The target is the class Ib ribonucleoside-diphosphate reductase assembly flavoprotein NrdI from Erysipelotrichales, possibly one domain of the full protein: MKVVYASRTGNVQLMIDQLLISESLQIKTGKEIVSEPYLLFTYTDGYGEVPIEVSDFLTNNSNFIQGVIVSGDKGYGEAFCKAGDIISQEFDVPCLYRFENNGTDADVSAIQDIIDNV

The starting design is a 64-residue minibinder: MSEYERLMEDAIENILEKVKNMSLEEVEEYLEDLFSPGGQPVPPEQKLEIVDAVAEDLKERGLQ

In silico complex, binder last:
């Protein structure tokens, strides 16, 4: 399964680096094109917003998204991981996992199982 | 009220609840951690909204 990810502050990158992934693509501009099934990893921006580069990417790449995995910070209350909820609702895909910041070892194991069984 | 404004007010209320019994030094540590590179990114205007709300709370409590 292809993994597509965004990581402005490195939290998502640190998670990606701990996973066994055959193919990954980092969203940098949102103008990247993916024409095969993929899982999206994203962070949450501000008060529960989808990062602008992720929103731009999904404008042209929504046909192949299979699910979203999202990071956030519980300090923001209801906005925690809200980017994943927004994407899940807008594109009718499951929000498969939520983790805080750069995640724990338990998060790595759970996400690896999700990737292996999608 | 917009969904954005609702989430903003909820986030600020959550932060103010967490800091309401903290000393000045503890508040400074909490905010440093909240805005650390290991934390969630936040646009500069939203960071300022949080800092301003916390600063007003500290003044009301006589800590600043």
């Amino acid at each position: 399964m292809k993994v597509v990810y965004a990581s402005r502050t490195g939290n998502v990158q640190l998670m990606i680096d701990q996973l066994l992934i055959s193919e990954s693509l980092q969203i940098k501009t949102g103008k990247e094109i993916v024409s095969e099934p993929y899982l999206l990893f994203t962070y949450t921006d501000g008060y529960g917003e989808v990062p602008i580069e992720v929103s731009d990417f999904l404008t042209n790449n929504s046909n192949f998204i299979q699910g979203v995995i999202v990071s956030g910070d519980k300090g923001y209350g209801e906005a925690f991981c809200k980017a994943g909820d927004i994407i899940s609702q807008e594109f009718d895909v499951p929000c498969l996992y939520r983790f805080e910041n750069n995640g724990t070892d338990a998060d790595v194991s759970a996400i690896q199982d999700i990737i292996d069984n999608v | 009220m917009s969904e954005y404004e609702r989430l903003m007010e909820d986030a600020i209320e959550n932060i103010l609840e967490k800091v309401k019994n903290m000393s000045l030094e503890e508040v400074e540590e909490y905010l440093e951690d909240l805005f650390s590179p290991g934390g969630q990114p936040v646009p500069p205007e939203q960071k300022l909204e949080i800092v301003d709300a916390v600063a007003e709370d500290l003044k009301e409590r006589g800590l600043q």

The site consists mostly of target loops, around Thr9, from Thr44 to Glu49, from Asp73 to Ala79, and at Asn101. It offers exposed backbone, the rings of Tyr47 and Tyr76, and the charges of Asp73, Glu78 and Lys82. The binder's first helix lies along both tyrosines and Glu78, its second reaches Tyr76, and its third meets Tyr47. Between the last two helices, a binder loop runs past the target's Asn11, Gly46 and Asp73.

All structures and binding outcomes here come from prediction, and none has been measured. Each mutant is compared with the working design, the best sequence up to that point.

## Mutant 1: A11V

A11V is predicted to bind far more weakly than the starting design. Ala11, in the binder's first helix, rests against the target's Tyr47 and Tyr76, whereas the valine mutant cannot be placed reliably on the target. A branched side chain may be too wide for this space, and valine also favors helices less than alanine does.

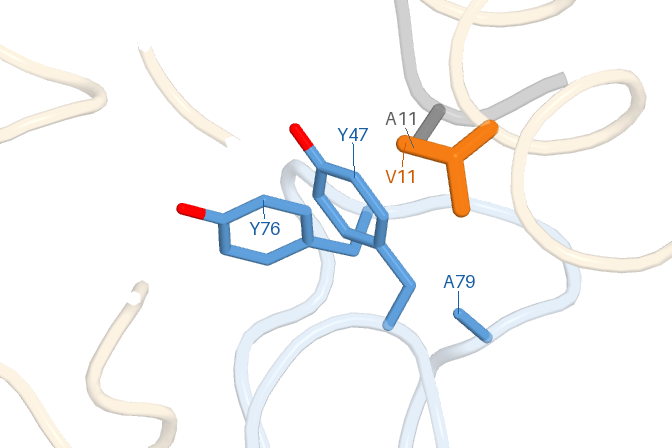
A11V beside the target's Tyr47, Tyr76 and Ala79, with the old side chain gray, the new one orange and target residues blue. Throughout, dashed lines are the polar contacts of just the one model drawn; the discussion ignores those that don't recur across predictions.

## Mutant 2: Y30V

With Y30V, predicted binding is greatly reduced. Tyr30, in the binder's second helix, only grazes the target's Gly75, yet the mutant has no dependable docked structure. So light a contact does not explain the loss; the ring may help support the binder's own fold.

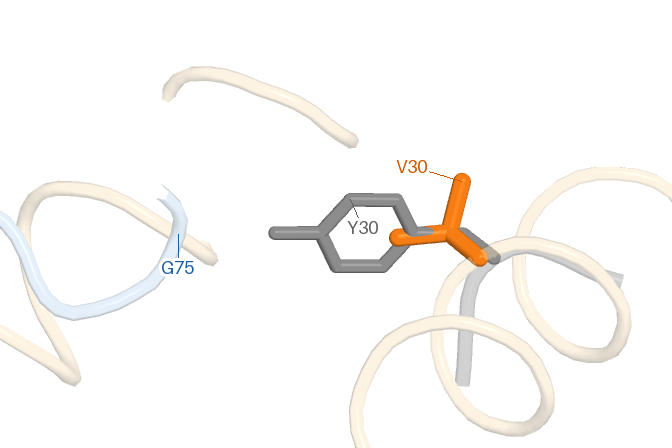
Y30V overlaid on the working design's pose, near the target's Gly75.

## Mutant 3: F35V

F35V is expected to be a much weaker binder. Phe35, also in the second helix, makes only marginal contact with the target's Tyr76, but with valine the binding mode becomes uncertain. The larger ring may help position the neighboring loop, though the contacts do not show this.

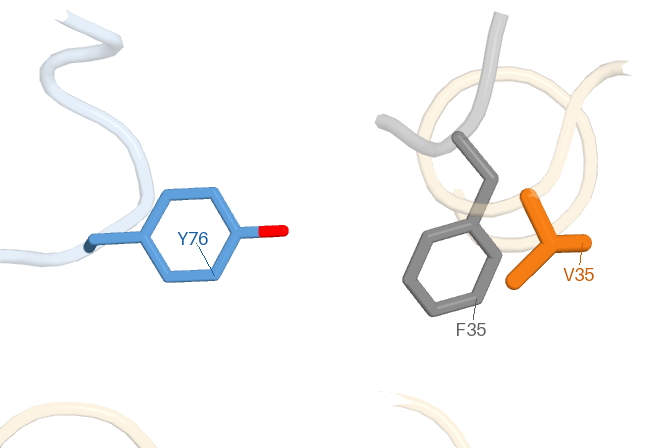
F35V overlaid on the working design's pose, near the target's Tyr76.

## Mutant 4: D10H

D10H is predicted to destabilize the complex severely. Asp10, in the binder's first helix, hydrogen-bonds to the backbone of the target's Glu78 while sitting close to its negative side chain. Histidine removes that clash of charges but yields no trustworthy complex, perhaps because its ring is too bulky so near the target backbone.

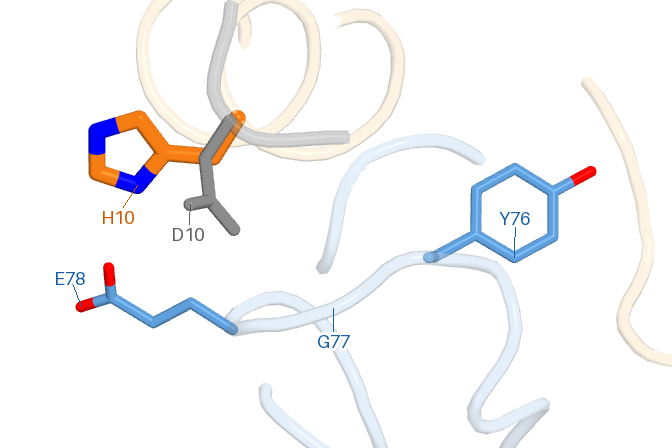
D10H overlaid on the working design's pose, with the target's Tyr76, Gly77 and Glu78.

## Mutant 5: Y4I

Predicted binding falls sharply with Y4I. Tyr4, near the start of the binder's first helix, lies against the target's Tyr47, and the isoleucine mutant finds no well-defined position. Isoleucine is hydrophobic, but it probably lacks the reach and flat face that let one ring cover another.

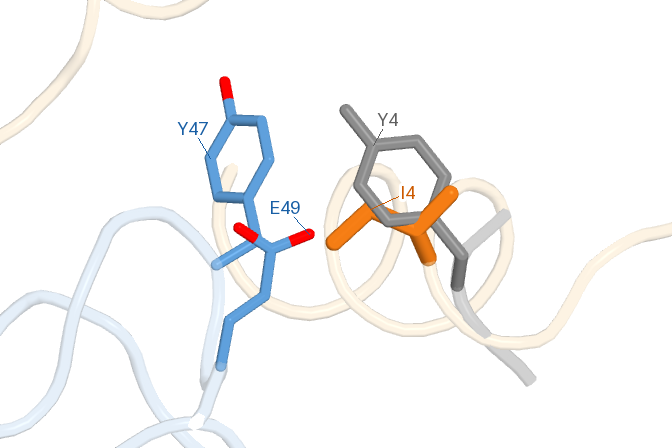
Y4I next to the target's Tyr47 and Glu49.

## Mutant 6: E3Q

The E3Q mutant is predicted to bind more weakly. At this first-helix position, glutamate and glutamine both just brush the target's Lys82. The binder loop gains contacts with the target's Thr9 and Asn101, so the contacts do not account for the decline. Losing a longer-range attraction to the lysine is one possible cause.

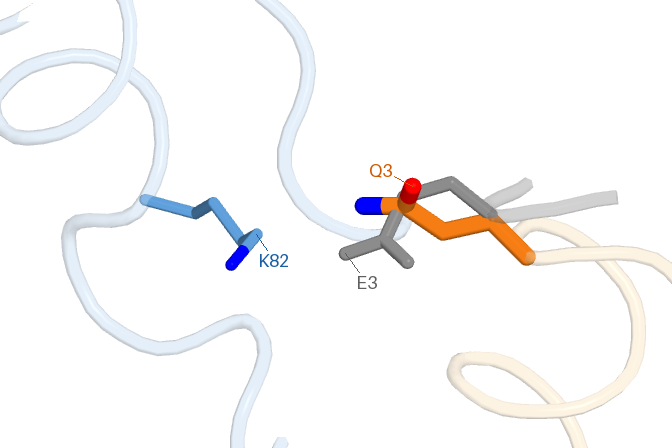
E3Q near the target's Lys82.

## Mutant 7: Q40F

Q40F greatly reduces predicted binding. Gln40, in the binder loop, sits against the target's Thr44, Asp73 and Tyr76 and hydrogen-bonds to the backbone of Gly46 and Asp73. The mutant cannot be docked with any certainty. A phenyl ring cannot make those bonds, and would probably leave polar target groups covered without a partner.

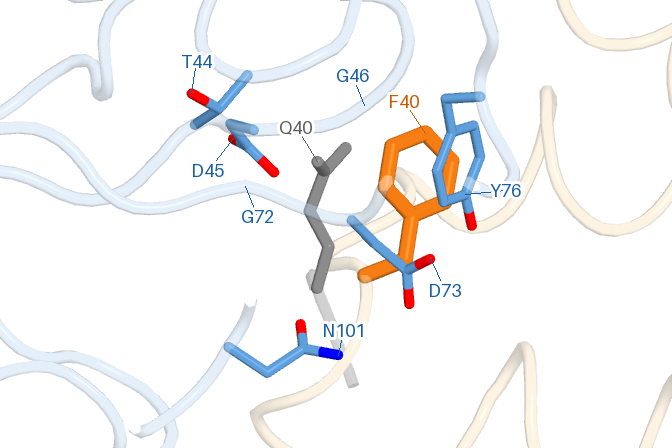
Q40F overlaid on the working design's pose, among target residues including Thr44, Gly46, Asp73 and Tyr76.

## Mutant 8: F35Y

F35Y is predicted to bind much more weakly. It adds just a hydroxyl to the binder ring that skims the target's Tyr76, yet no reliable arrangement emerges. With both valine and tyrosine faring poorly, the position may need the size and nonpolar tip of phenylalanine. The starting design may also simply be easy to unsettle.

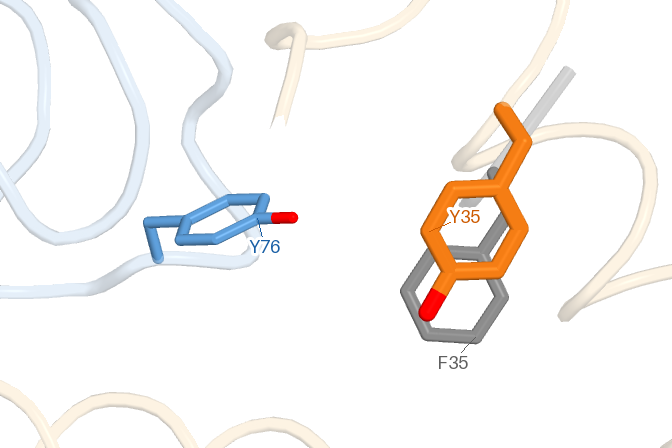
F35Y beside the target's Tyr76.

## Mutant 9: D10S

D10S is expected to be a much stronger binder, and it becomes the working design. Ser10 keeps the hydrogen bond to the backbone of the target's Glu78 and now nestles against that residue, with no like charge to repel it. The binder loop also gains contacts: Pro37 bonds through its backbone to the target's Thr9, Val42 meets Tyr76, and Pro43 meets Asp45. Since histidine also removes the charge, the benefit probably comes from being small as well as neutral and polar.

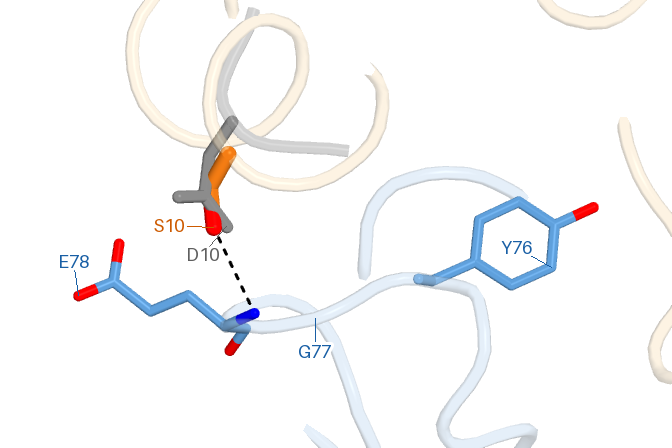
D10S with the target's Tyr76, Gly77 and Glu78.

## Mutant 10: A11M

Added to D10S, A11M is predicted to destabilize the complex strongly. Alanine's fit against the target's Tyr47 and Tyr76 gives way to an uncertain placement of the binder. Methionine is flexible and comfortable in helices, so size now looks a better explanation than branching alone.

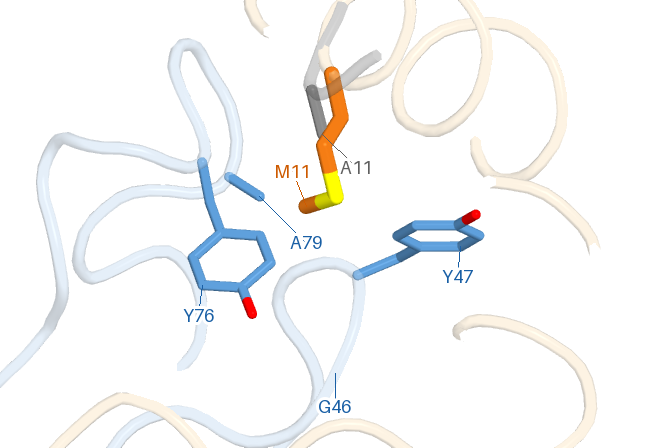
A11M among the target's Gly46, Tyr47, Tyr76 and Ala79.

## Mutant 11: L7K

With L7K, predicted binding is heavily reduced. In the working design, Leu7 of the first helix lies against the target's Glu78 and Ala79. Lysine could in principle pair with the glutamate, but no credible complex results. The spot seems to prefer nonpolar packing, and the target's nearby Lys82 may repel a positive charge.

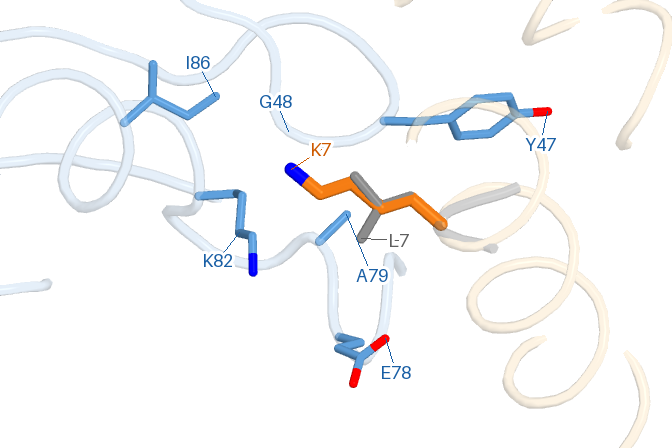
L7K overlaid on the working design's pose, with target residues including Glu78, Ala79 and Lys82.

## Mutant 12: G39R

G39R is predicted to bind more tightly, and it joins D10S in the working design. Gly39, in the binder loop, offers only a backbone hydrogen bond to the target's Asn11. Arginine keeps that bond and adds a salt bridge to Asp73, the likeliest source of the gain. Next door, the binder's Gln40 shifts, trading its bonds to the backbone of the target's Gly46 and Asp73 for bonds to Ser71 and the backbone of Thr44 and Gly72.

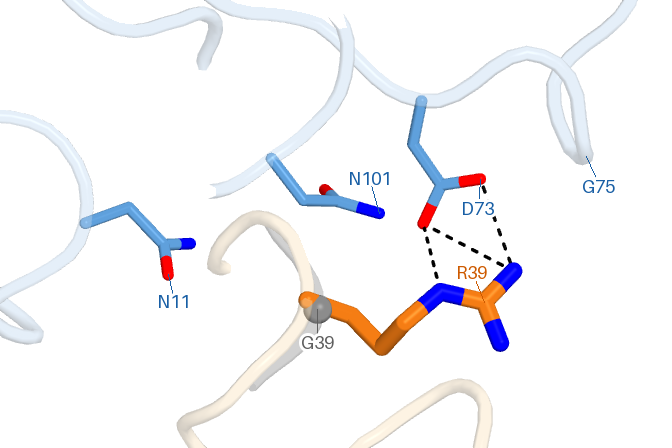
G39R with the target's Asn11, Asp73, Gly75 and Asn101.

## Mutant 13: Q40F

On the D10S/G39R background, Q40F is expected to be a far weaker binder. Gln40 here hydrogen-bonds to the target's Ser71 and Asn101 and to the backbone of Thr44 and Gly72. This time the ring is accommodated, touching Asn11, Tyr43, Ser71, Gly72, Asp73 and Asn101, while its backbone bonds to Tyr76. However, the side-chain hydrogen bonds are gone, and the binder's Pro41 loses contact with Tyr43 and Asp45. Filling this polar pocket apparently cannot replace bonding within it.

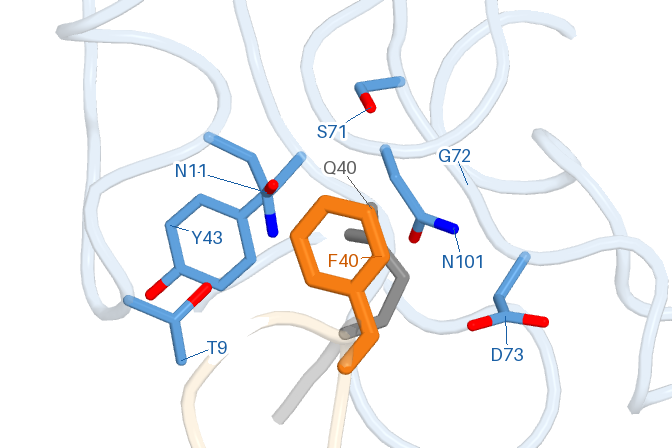
Q40F among target residues including Asn11, Tyr43, Ser71, Asp73 and Asn101.

## Mutant 14: R39E

Predicted binding drops steeply with R39E. The binder's Arg39 pairs with the target's Asp73, and glutamate would put a negative charge in its place. No dependable binding mode remains, consistent with attraction turning into repulsion.

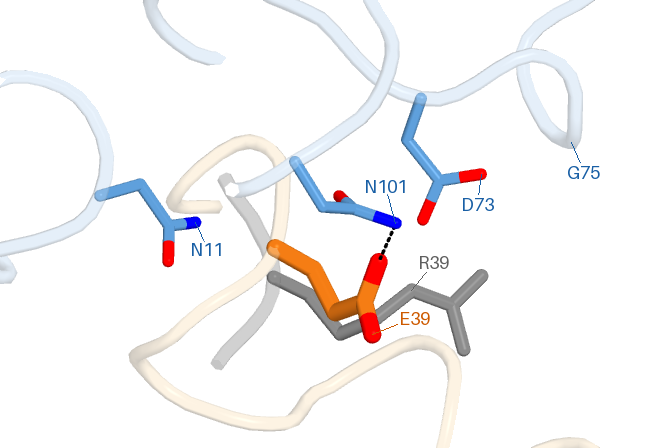
R39E near the target's Asn11, Asp73 and Asn101.

## Mutant 15: Q40G

Q40G is predicted to bind far more weakly. Without a side chain, binder position 40 loses its hydrogen bonds and makes only faint contact with the target's Thr9, Asn11 and Tyr76. Its loop neighbors find new contacts, but the binder's Tyr4 leaves Tyr47 and Ser10 leaves Glu78. Together with the phenylalanine results, this suggests that glutamine's amide anchors the loop and helps seat the whole binder.

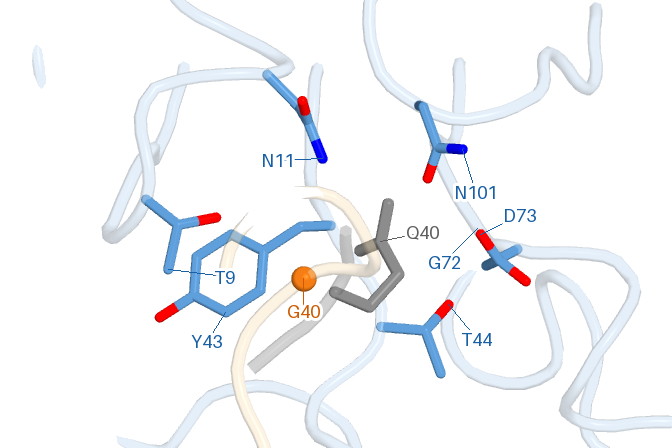
Q40G with target residues including Thr9, Asn11, Thr44 and Asp73.

## Mutant 16: A11R

A11R is predicted to cause a large destabilization of the complex. Arginine replaces the binder methyl group that meets the target's Tyr47 and Tyr76, and the mutant has no convincing fit. Although arginine can stack on aromatic rings, every larger residue tried here fares badly, which points to a lack of room.

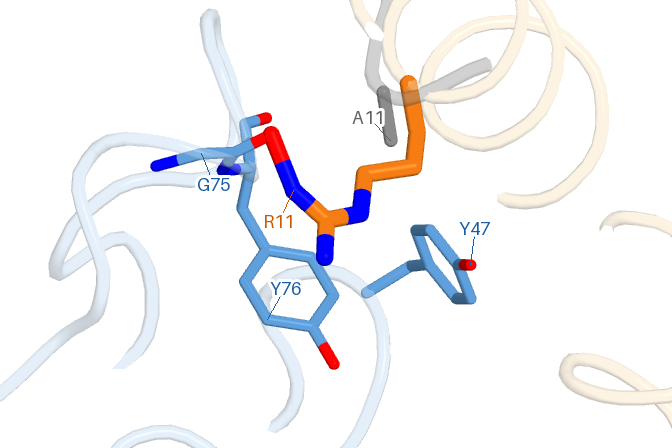
A11R beside the target's Tyr47, Gly75 and Tyr76.

## Mutant 17: N14S

N14S leaves predicted binding essentially unchanged, and the working design keeps asparagine. Asn14, in the binder's first helix, hydrogen-bonds to the backbone of the target's Lys74 and Gly75 and touches Gly77. Serine retains only the Gly75 bond, so the other contacts appear to add little.

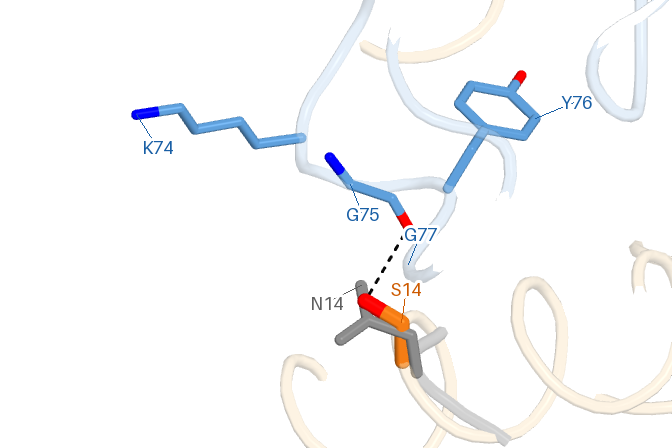
N14S along the target's Lys74, Gly75, Tyr76 and Gly77.

## Mutant 18: R39N

The R39N mutant is expected to be a much weaker binder. It gives up the salt bridge to the target's Asp73 and the backbone bond to Asn11, bonding instead to Asn101 and, through its backbone, to Thr9. The binder's Gln40 returns to its earlier partners, and Ser10 sits less closely against Glu78. A short, neutral side chain seems unable to stand in for the charge pair.

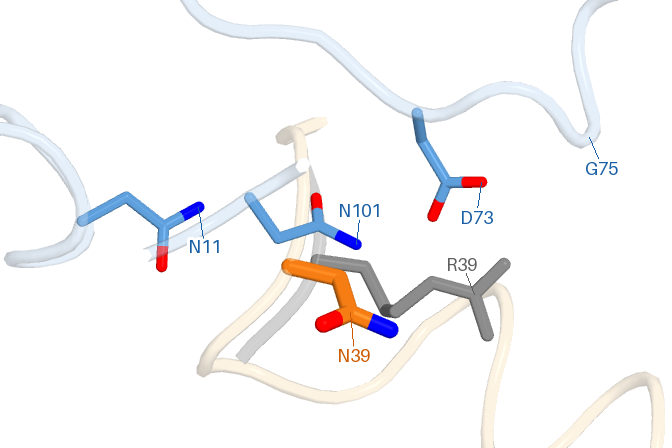
R39N with the target's Asn11, Asp73 and Asn101.

## Mutant 19: V42T

Predicted binding is about the same with V42T, and the mutation is not carried forward. Val42, in the binder loop, rests on the target's Gly46. The similarly shaped threonine keeps that contact and adds a hydrogen bond to Tyr76, which may only repay the cost of taking a hydroxyl out of water. Gln40 again switches back to the backbone of the target's Gly46 and Asp73, so either of its bonding arrangements seems workable.

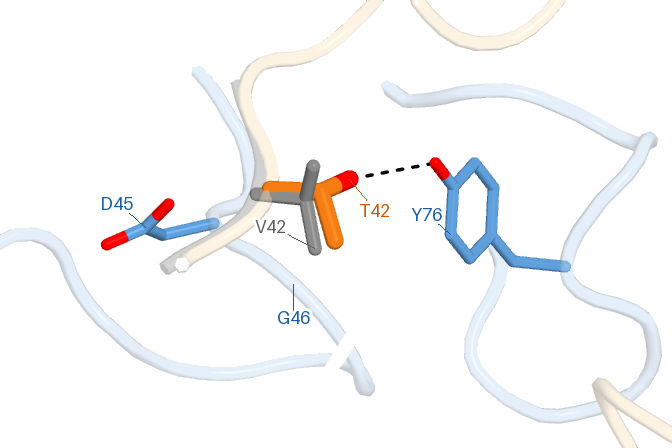
V42T with the target's Asp45, Gly46 and Tyr76.

## What the target wants

The best design overall is D10S/G39R, which has a confidently modelled interface and is predicted to bind far more tightly than the starting design: MSEYERLMESAIENILEKVKNMSLEEVEEYLEDLFSPGRQPVPPEQKLEIVDAVAEDLKERGLQ

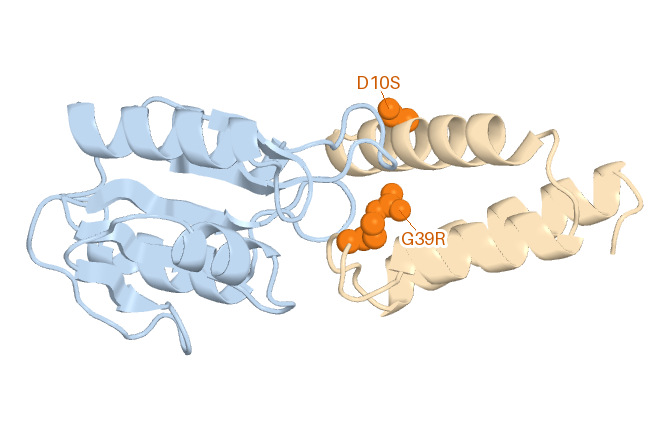
The whole final complex, with the target pale blue, the binder pale orange and the side chains that differ from the start as orange spheres.

Along the binder's first helix, the predictions favor a close fit: a tyrosine ring at position 4 against the target's Tyr47, nonpolar leucine at 7, and alanine at 11 where the helix meets Tyr47 and Tyr76. Position 10 does best with small, neutral serine, which bonds to the backbone of the target's Glu78 without repelling its side chain. The binder's Met8, Gln46, Glu49 and Ile50 also contact Tyr47, and Leu34 contacts Tyr76, but these positions remain untested.

In the binder loop, the predictions favor arginine at 39, paired with the target's Asp73, and glutamine at 40, hydrogen-bonding within the polar pocket beside it. There is some freedom at 14, which accepts asparagine or serine, and at 42, which accepts valine or threonine.

The predictions argue against enlarging Ala11, placing aspartate or histidine at 10, putting lysine at 7, swapping Arg39 for an acidic or short polar residue, and removing the amide of Gln40. They also favor keeping the binder's Glu3, Tyr30 and Phe35, whose light contact with the target does not make them safe to change.